Our target is ubiquitin-related modifier 1 homolog from flowering plants (Mesangiospermae), with this sequence: MLLFLLVSKLCRFSDMKLTVEFGGGLELLCNSVKIHNVNVELQSGAEKLTMKDLLSWIRTNLIKERPEMFMKGDTVRPGVLALVNDCDWELSGQLDTTLEEKDVVVFISTLHGG

The binder is a nanobody, and it starts out like this: EVQLVESGGRLVRTGGSLRLSCAASGRTSSLFLMGWFRQAPGKEREVVAAILVSSGSPWHADFVKGRFTISRDNAKNTVYLQMNSLKPEDTAVYYCAADEALFLLDEGYEYWGQGTQVTVSS

Everything we say here about structures and binding comes from computed predictions, with nothing measured. Residues are numbered sequentially along each chain, not by an antibody scheme.

Let's look at the site. The target offers a hydrophobic patch of helical residues, Leu26, Leu28, Leu29 and Met69, and the binder's Leu102, in CDR3, rests on it. Phe32, in CDR1, covers target Leu29, Arg66 and Met69. CDR2 supplies hydrogen bonds: Ser54 and Ser55 to target Glu65, Trp59 to target Glu27, and a backbone bond between Pro58 and target Ser32. CDR3 also reaches Leu111 in the target's C-terminal tail.

Every replacement is in the binder, and each mutant is compared with its parent, the best design so far.

We begin with F32D+L52H+S54R+A101G. Besides the Phe32 and Ser54 contacts we just met, Leu52 lies against target Leu28 and Glu65, and Ala101 grazes target Met69. The mutant ranks far worse, and it cannot be placed reliably on the target. Putting polar groups against hydrophobic surface is a plausible cause, though we cannot single out one replacement.

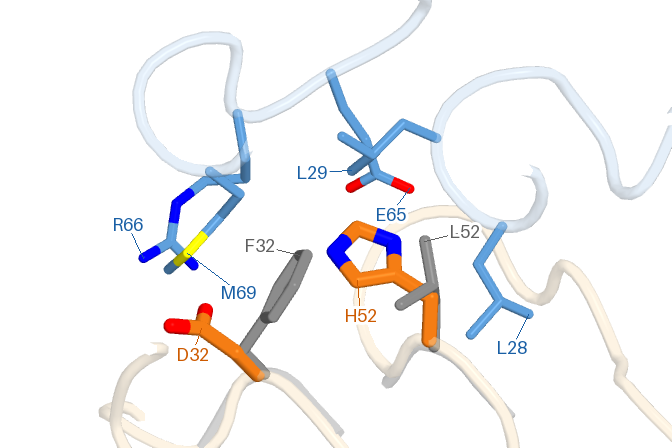
L52H+F32D laid onto the parent's pose near target Leu28, Leu29 and Met69, with old side chains gray, new ones orange and target residues blue. The close-ups each come from a single predicted structure, whose polar contacts are dashed; only those that persist from model to model count as bonds in the text.

Now take F32D+F103Q. Phe32 sits on the helical patch, and Phe103, in CDR3, on target Leu111. The predicted effect is strongly negative, again with no dependable binding geometry. Both positions trade an aromatic ring for a polar group, which probably leaves too little nonpolar surface to bury.

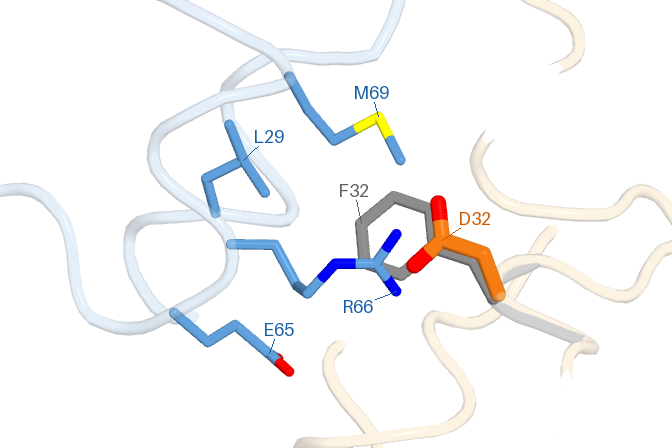
F32D laid onto the parent's pose, beside target Leu29, Arg66 and Met69.

In A101D+F103I, we change the alanine that grazes target Met69 and the ring on target Leu111. This is predicted to improve binding, and the mutant becomes the parent. Asp101 forms a salt bridge with target Arg77, while Ile103 settles against target His112 and Gly113. Pairing opposite charges where alanine did little is an attractive explanation, but the new fit along the tail may matter too.

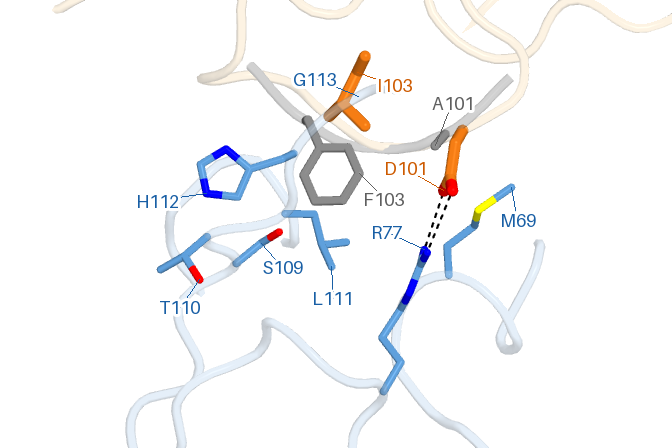
A101D+F103I with target Met69, Arg77 and Ser109 through Gly113.

Next comes V53W+D101E+L105H+G108A. Val53, in CDR2, has no consistent partner, Asp101 holds the salt bridge, Leu105 now skims target Gly24, and Gly108 skims target Gly113 and Gly114. The combination is expected to reduce affinity sharply. No trustworthy complex emerges, so contacts cannot tell us why, although a bulky tryptophan might disturb CDR2.

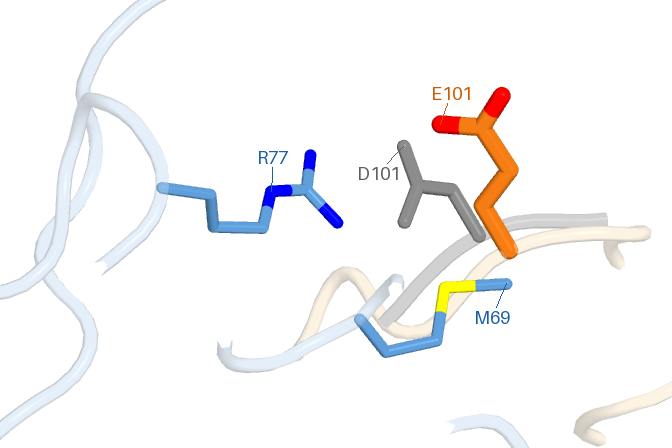
D101E beside target Met69 and Arg77.

What about F32W+L105D? In this parent, Phe32 leans on target Arg66 and Met69, and Leu105 just reaches target Gly24. The pair is predicted to be highly deleterious, and the binder's placement becomes uncertain. The larger ring may not fit, or the added charge may be poorly accommodated.

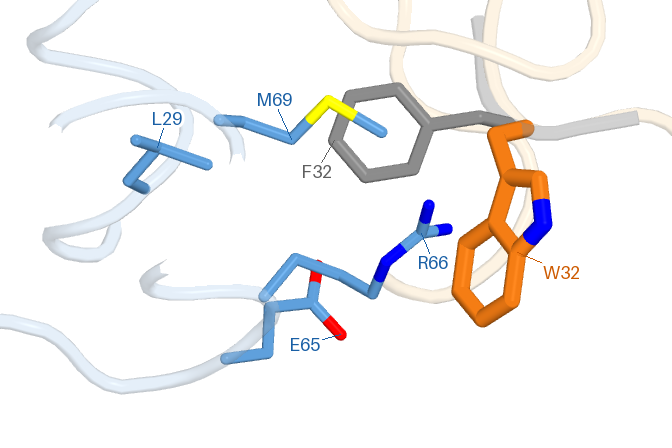
F32W among target Leu29, Glu65, Arg66 and Met69.

With I103T+D106Q we turn to the target's tail, where the binder's Ile103 lies along His112 and Gly113 of the target and its Asp106 brushes that histidine. The mutant ranks worse. Gln106 gains contact with target Leu111 and His112, but Thr103 disengages, the Asp101 salt bridge disappears, and Leu102 leaves target Gly25 and Leu26. The changes seem to unsettle CDR3 well beyond the replaced residues.

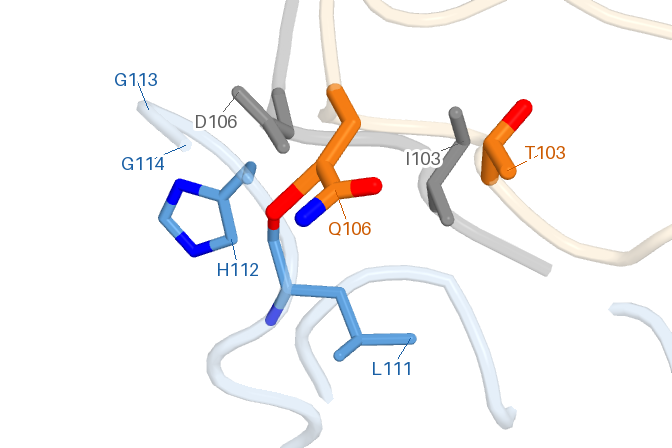
I103T+D106Q along target Leu111 through Gly114.

Consider S57A+D99N+L105H+G108A. Ser57, in CDR2, touches target Leu28, and Asp99, in CDR3, has no stable contact. Leu105 and Gly108 lightly touch target Gly24 and the terminal glycines, respectively. The predicted effect is positive, and we carry all four replacements forward. Ala57 meets target Asn31 and His105 lies against target His112, while Asn99 stays out of contact and Ala108 grazes target Gly113. Elsewhere, Leu102 trades target Gly25 for Leu28, and Ile103 picks up target Leu111. Better hydrophobic seating may explain the gain, but no replacement can claim it alone. Notice that L105H+G108A also appeared in a mutant that ranked far worse, so the accompanying changes matter.

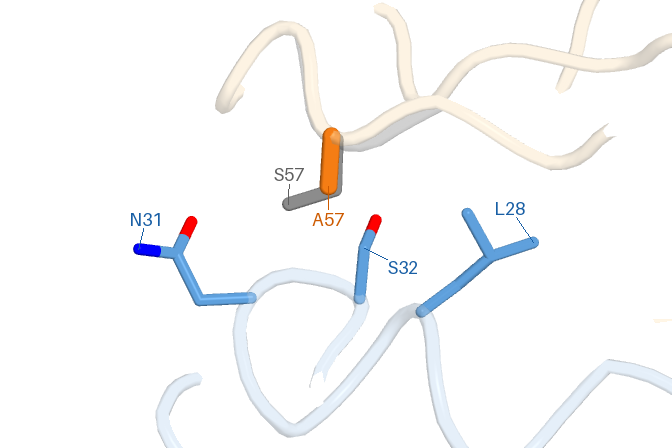
S57A near target Leu28, Asn31 and Ser32.

From this parent we go to S54T+D101S. Ser54 hydrogen-bonds to target Glu65, and Asp101 pairs with target Arg77. This is predicted to impair binding. Thr54 preserves the hydrogen bond, whereas Ser101 merely brushes target Met69. Ile103 and His105 lose target His112, and His105 and Glu107 take up target Leu111. The missing charge pair is the likeliest cause.

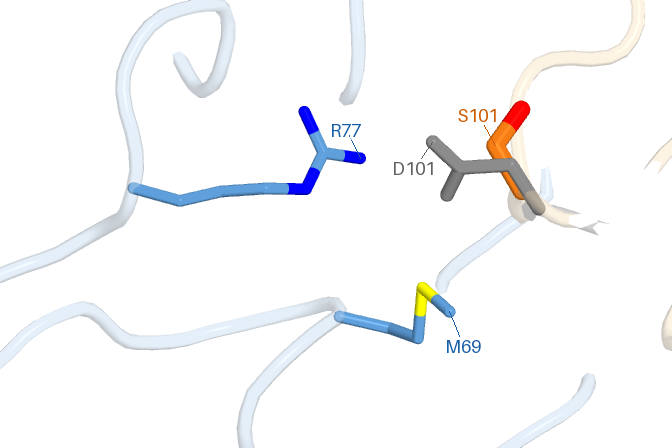
D101S with target Met69 and Arg77.

F32Y+S54W+L102I+E107D involves all three binding loops. Phe32 and Leu102 share the helical patch, Ser54 bonds to target Glu65, and Glu107 rests on target Gly113. The mutant ranks much worse, and the binder shifts on the target. Tyr32 retains only target Met69, Ile102 loses target Leu28, and contacts with target Asn31 and His112 fall away. Trp54 keeps the hydrogen bond and reaches target Arg66, Asp107 meets target Leu111, Leu33 meets target Leu28, and Leu104 makes a backbone hydrogen bond with target Gly24. Apparently these new contacts cannot make up for a poorer fit at the center.

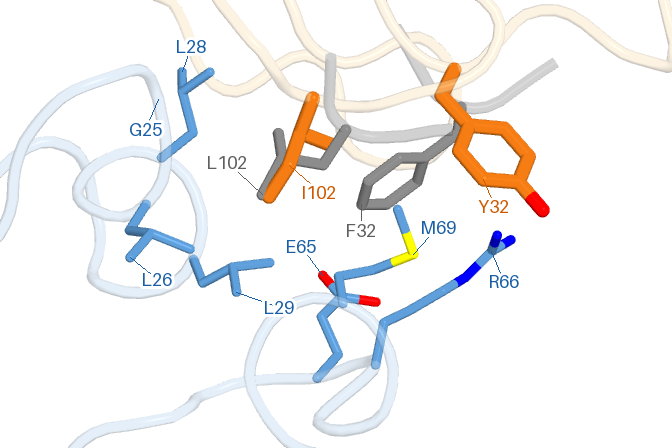
F32Y+L102I against target Leu26, Leu28, Leu29, Arg66 and Met69.

In F32Q+E107T, the outgoing phenylalanine covers target Leu29, Arg66 and Met69, and the glutamate touches target Gly113. This is expected to reduce affinity greatly, and it yields no convincing arrangement of the two proteins. Glutamine's flexible, polar side chain is probably a poor substitute for a flat hydrophobic ring, though E107T may contribute.

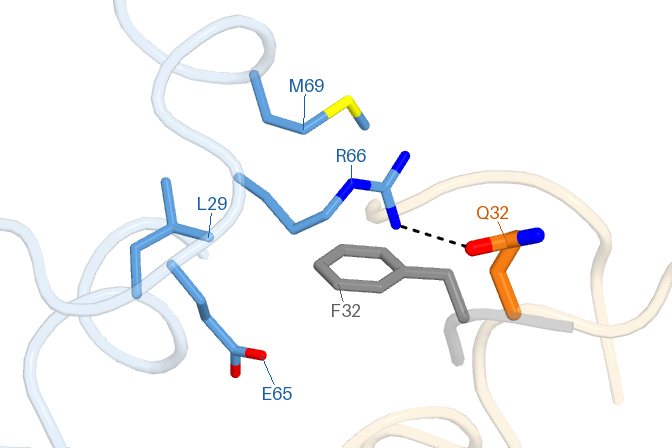
F32Q beside target Leu29, Arg66 and Met69.

Now A57E+E100Y. Ala57 sits against target Asn31, while Glu100, in CDR3, has only glancing contact with target Arg66 and Met69. The predicted effect is strongly negative, leaving no reliable structure to inspect. Both side chains grow and both positions change charge, so crowding or electrostatics could be responsible.

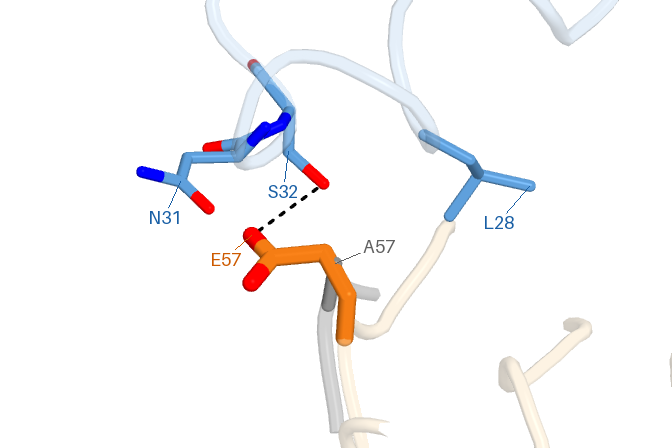
A57E with target Leu28, Asn31 and Ser32.

D101E+I103G changes the partner of target Arg77 and the isoleucine on target Leu111 and His112. It is predicted to be deleterious. Glu101 keeps the salt bridge and adds contact with target Met69, but Gly103 makes no lasting contact, and His105 loses target His112. That points toward lost packing on the tail, perhaps with extra loop flexibility from glycine.

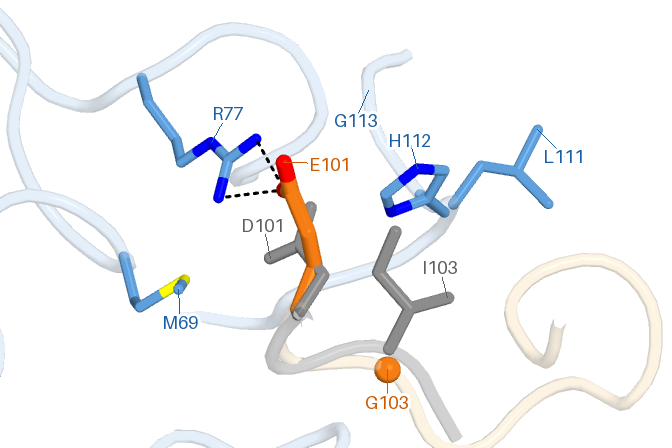
D101E+I103G near target Met69, Arg77, Leu111 and His112.

Take F32L+D101N, replacing the ring on target Leu29, Arg66 and Met69 along with the acid facing target Arg77. This is predicted to impair binding severely. Leu32 misses target Leu29, neutral Asn101 loses the salt bridge, and the tail contacts rearrange as they did with S54T+D101S. The steeper fall here suggests that hydrophobicity alone is not enough at binder position 32.

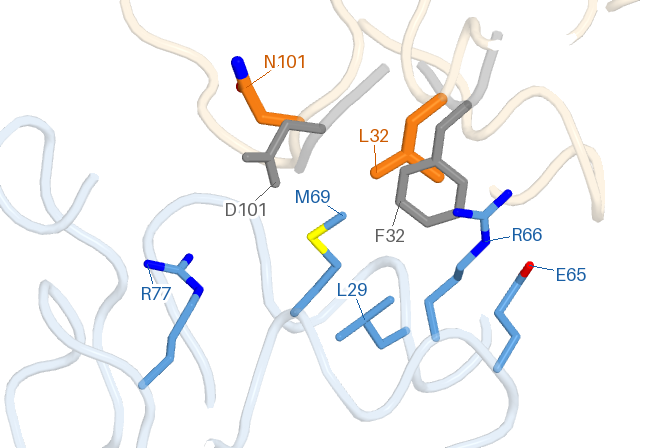
F32L+D101N with target Leu29, Arg66, Met69 and Arg77.

Then we have F32T+S54T+S55Y+E107D. Phe32 covers its usual patch, Ser54 bonds to target Glu65, Ser55 skims that same glutamate, and Glu107 touches target Gly113. The mutant ranks far worse. Yet Thr32 hydrogen-bonds to target Arg66, Thr54 and Tyr55 both engage target Glu65, and Asp107 touches target His112 and bonds to the backbone of target Gly113. Such hydrogen bonds compete with water, and they probably cannot repay the lost cover over target Leu29 and Met69.

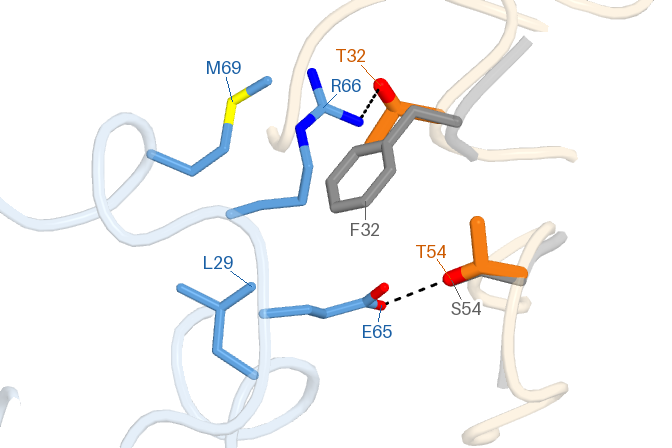
F32T+S54T among target Leu29, Glu65, Arg66 and Met69.

In S29D+L31R+I103S+E107G, the binder's Ser29 and Leu31, in CDR1, have no regular partners, while Ile103 and Glu107 line the target's tail from Leu111 to Gly113. The set is predicted to be strongly deleterious, with no credible placement for the binder. Trimming the side chains along the tail is a reasonable suspect, although the new CDR1 charges could also matter.

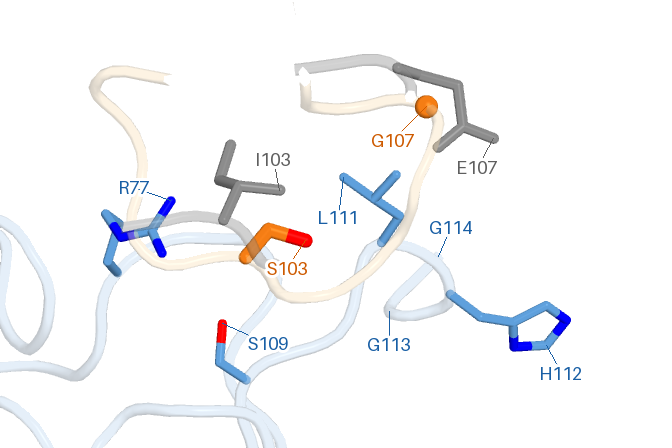
I103S+E107G beside target Arg77 and Leu111 through Gly114.

What happens with D101M+L102M? Asp101 pairs with target Arg77, and Leu102 nestles among target Leu26, Leu28, Leu29 and Met69. The change is expected to reduce affinity substantially, and the complex is no longer well defined. Methionine cannot form the salt bridge, and it may fill the patch less snugly than branched leucine.

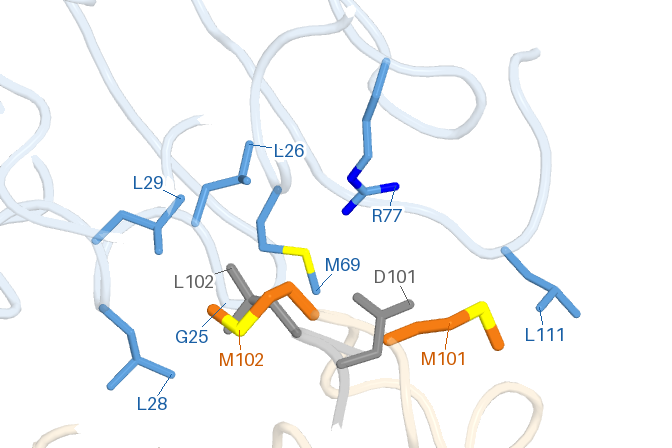
D101M+L102M with target Leu26, Leu28, Leu29, Met69 and Arg77.

F32W+L33F alters neighbors in CDR1, where Phe32 lies on the helical patch and Leu33 just reaches target Leu28. The mutant ranks much worse, and its position on the target is unresolved. As with the earlier tryptophan at this position, excess bulk is a possible reason.

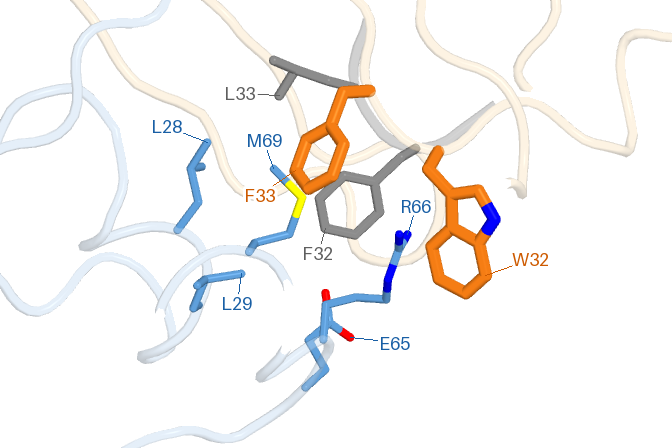
F32W+L33F near target Leu28, Leu29, Arg66 and Met69.

So the best design overall carries S57A+D99N+A101D+F103I+L105H+G108A. It ranks far better than the start, and we can have moderate confidence in its predicted interface.

Here is its sequence: EVQLVESGGRLVRTGGSLRLSCAASGRTSSLFLMGWFRQAPGKEREVVAAILVSSGAPWHADFVKGRFTISRDNAKNTVYLQMNSLKPEDTAVYYCAANEDLILHDEAYEYWGQGTQVTVSS

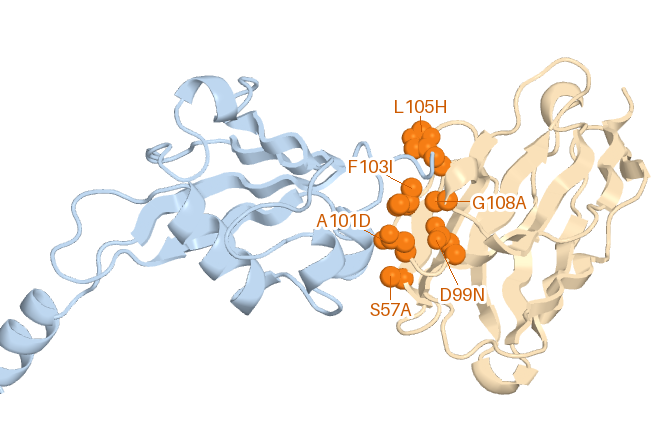
The whole final complex, with the target pale blue, the binder pale orange and the side chains that differ from the start as orange spheres.

What does this target want from a binder? The predictions favor closely fitting hydrophobic side chains on its helical patch, namely the binder's Phe32 and Leu102. They favor an acid at binder position 101 facing target Arg77, with aspartate in the best design, although glutamate also reaches. Along the target's tail, they favor side chains large enough to pack, as the binder's Ile103, His105 and Glu107 do. In CDR2, the best design keeps a small residue at 57 and hydrogen bonds from Ser54, Pro58 and Trp59, the latter two never varied.

Because replacements always came in groups, these preferences are inferences. Still, every mutant that replaces Phe32 ranks far worse, whether the newcomer is polar, aliphatic or a larger aromatic. The predictions also argue against reshaping Leu102, removing the charge at 101, or putting a small or polar residue at 103, even when the mutant gains contacts elsewhere.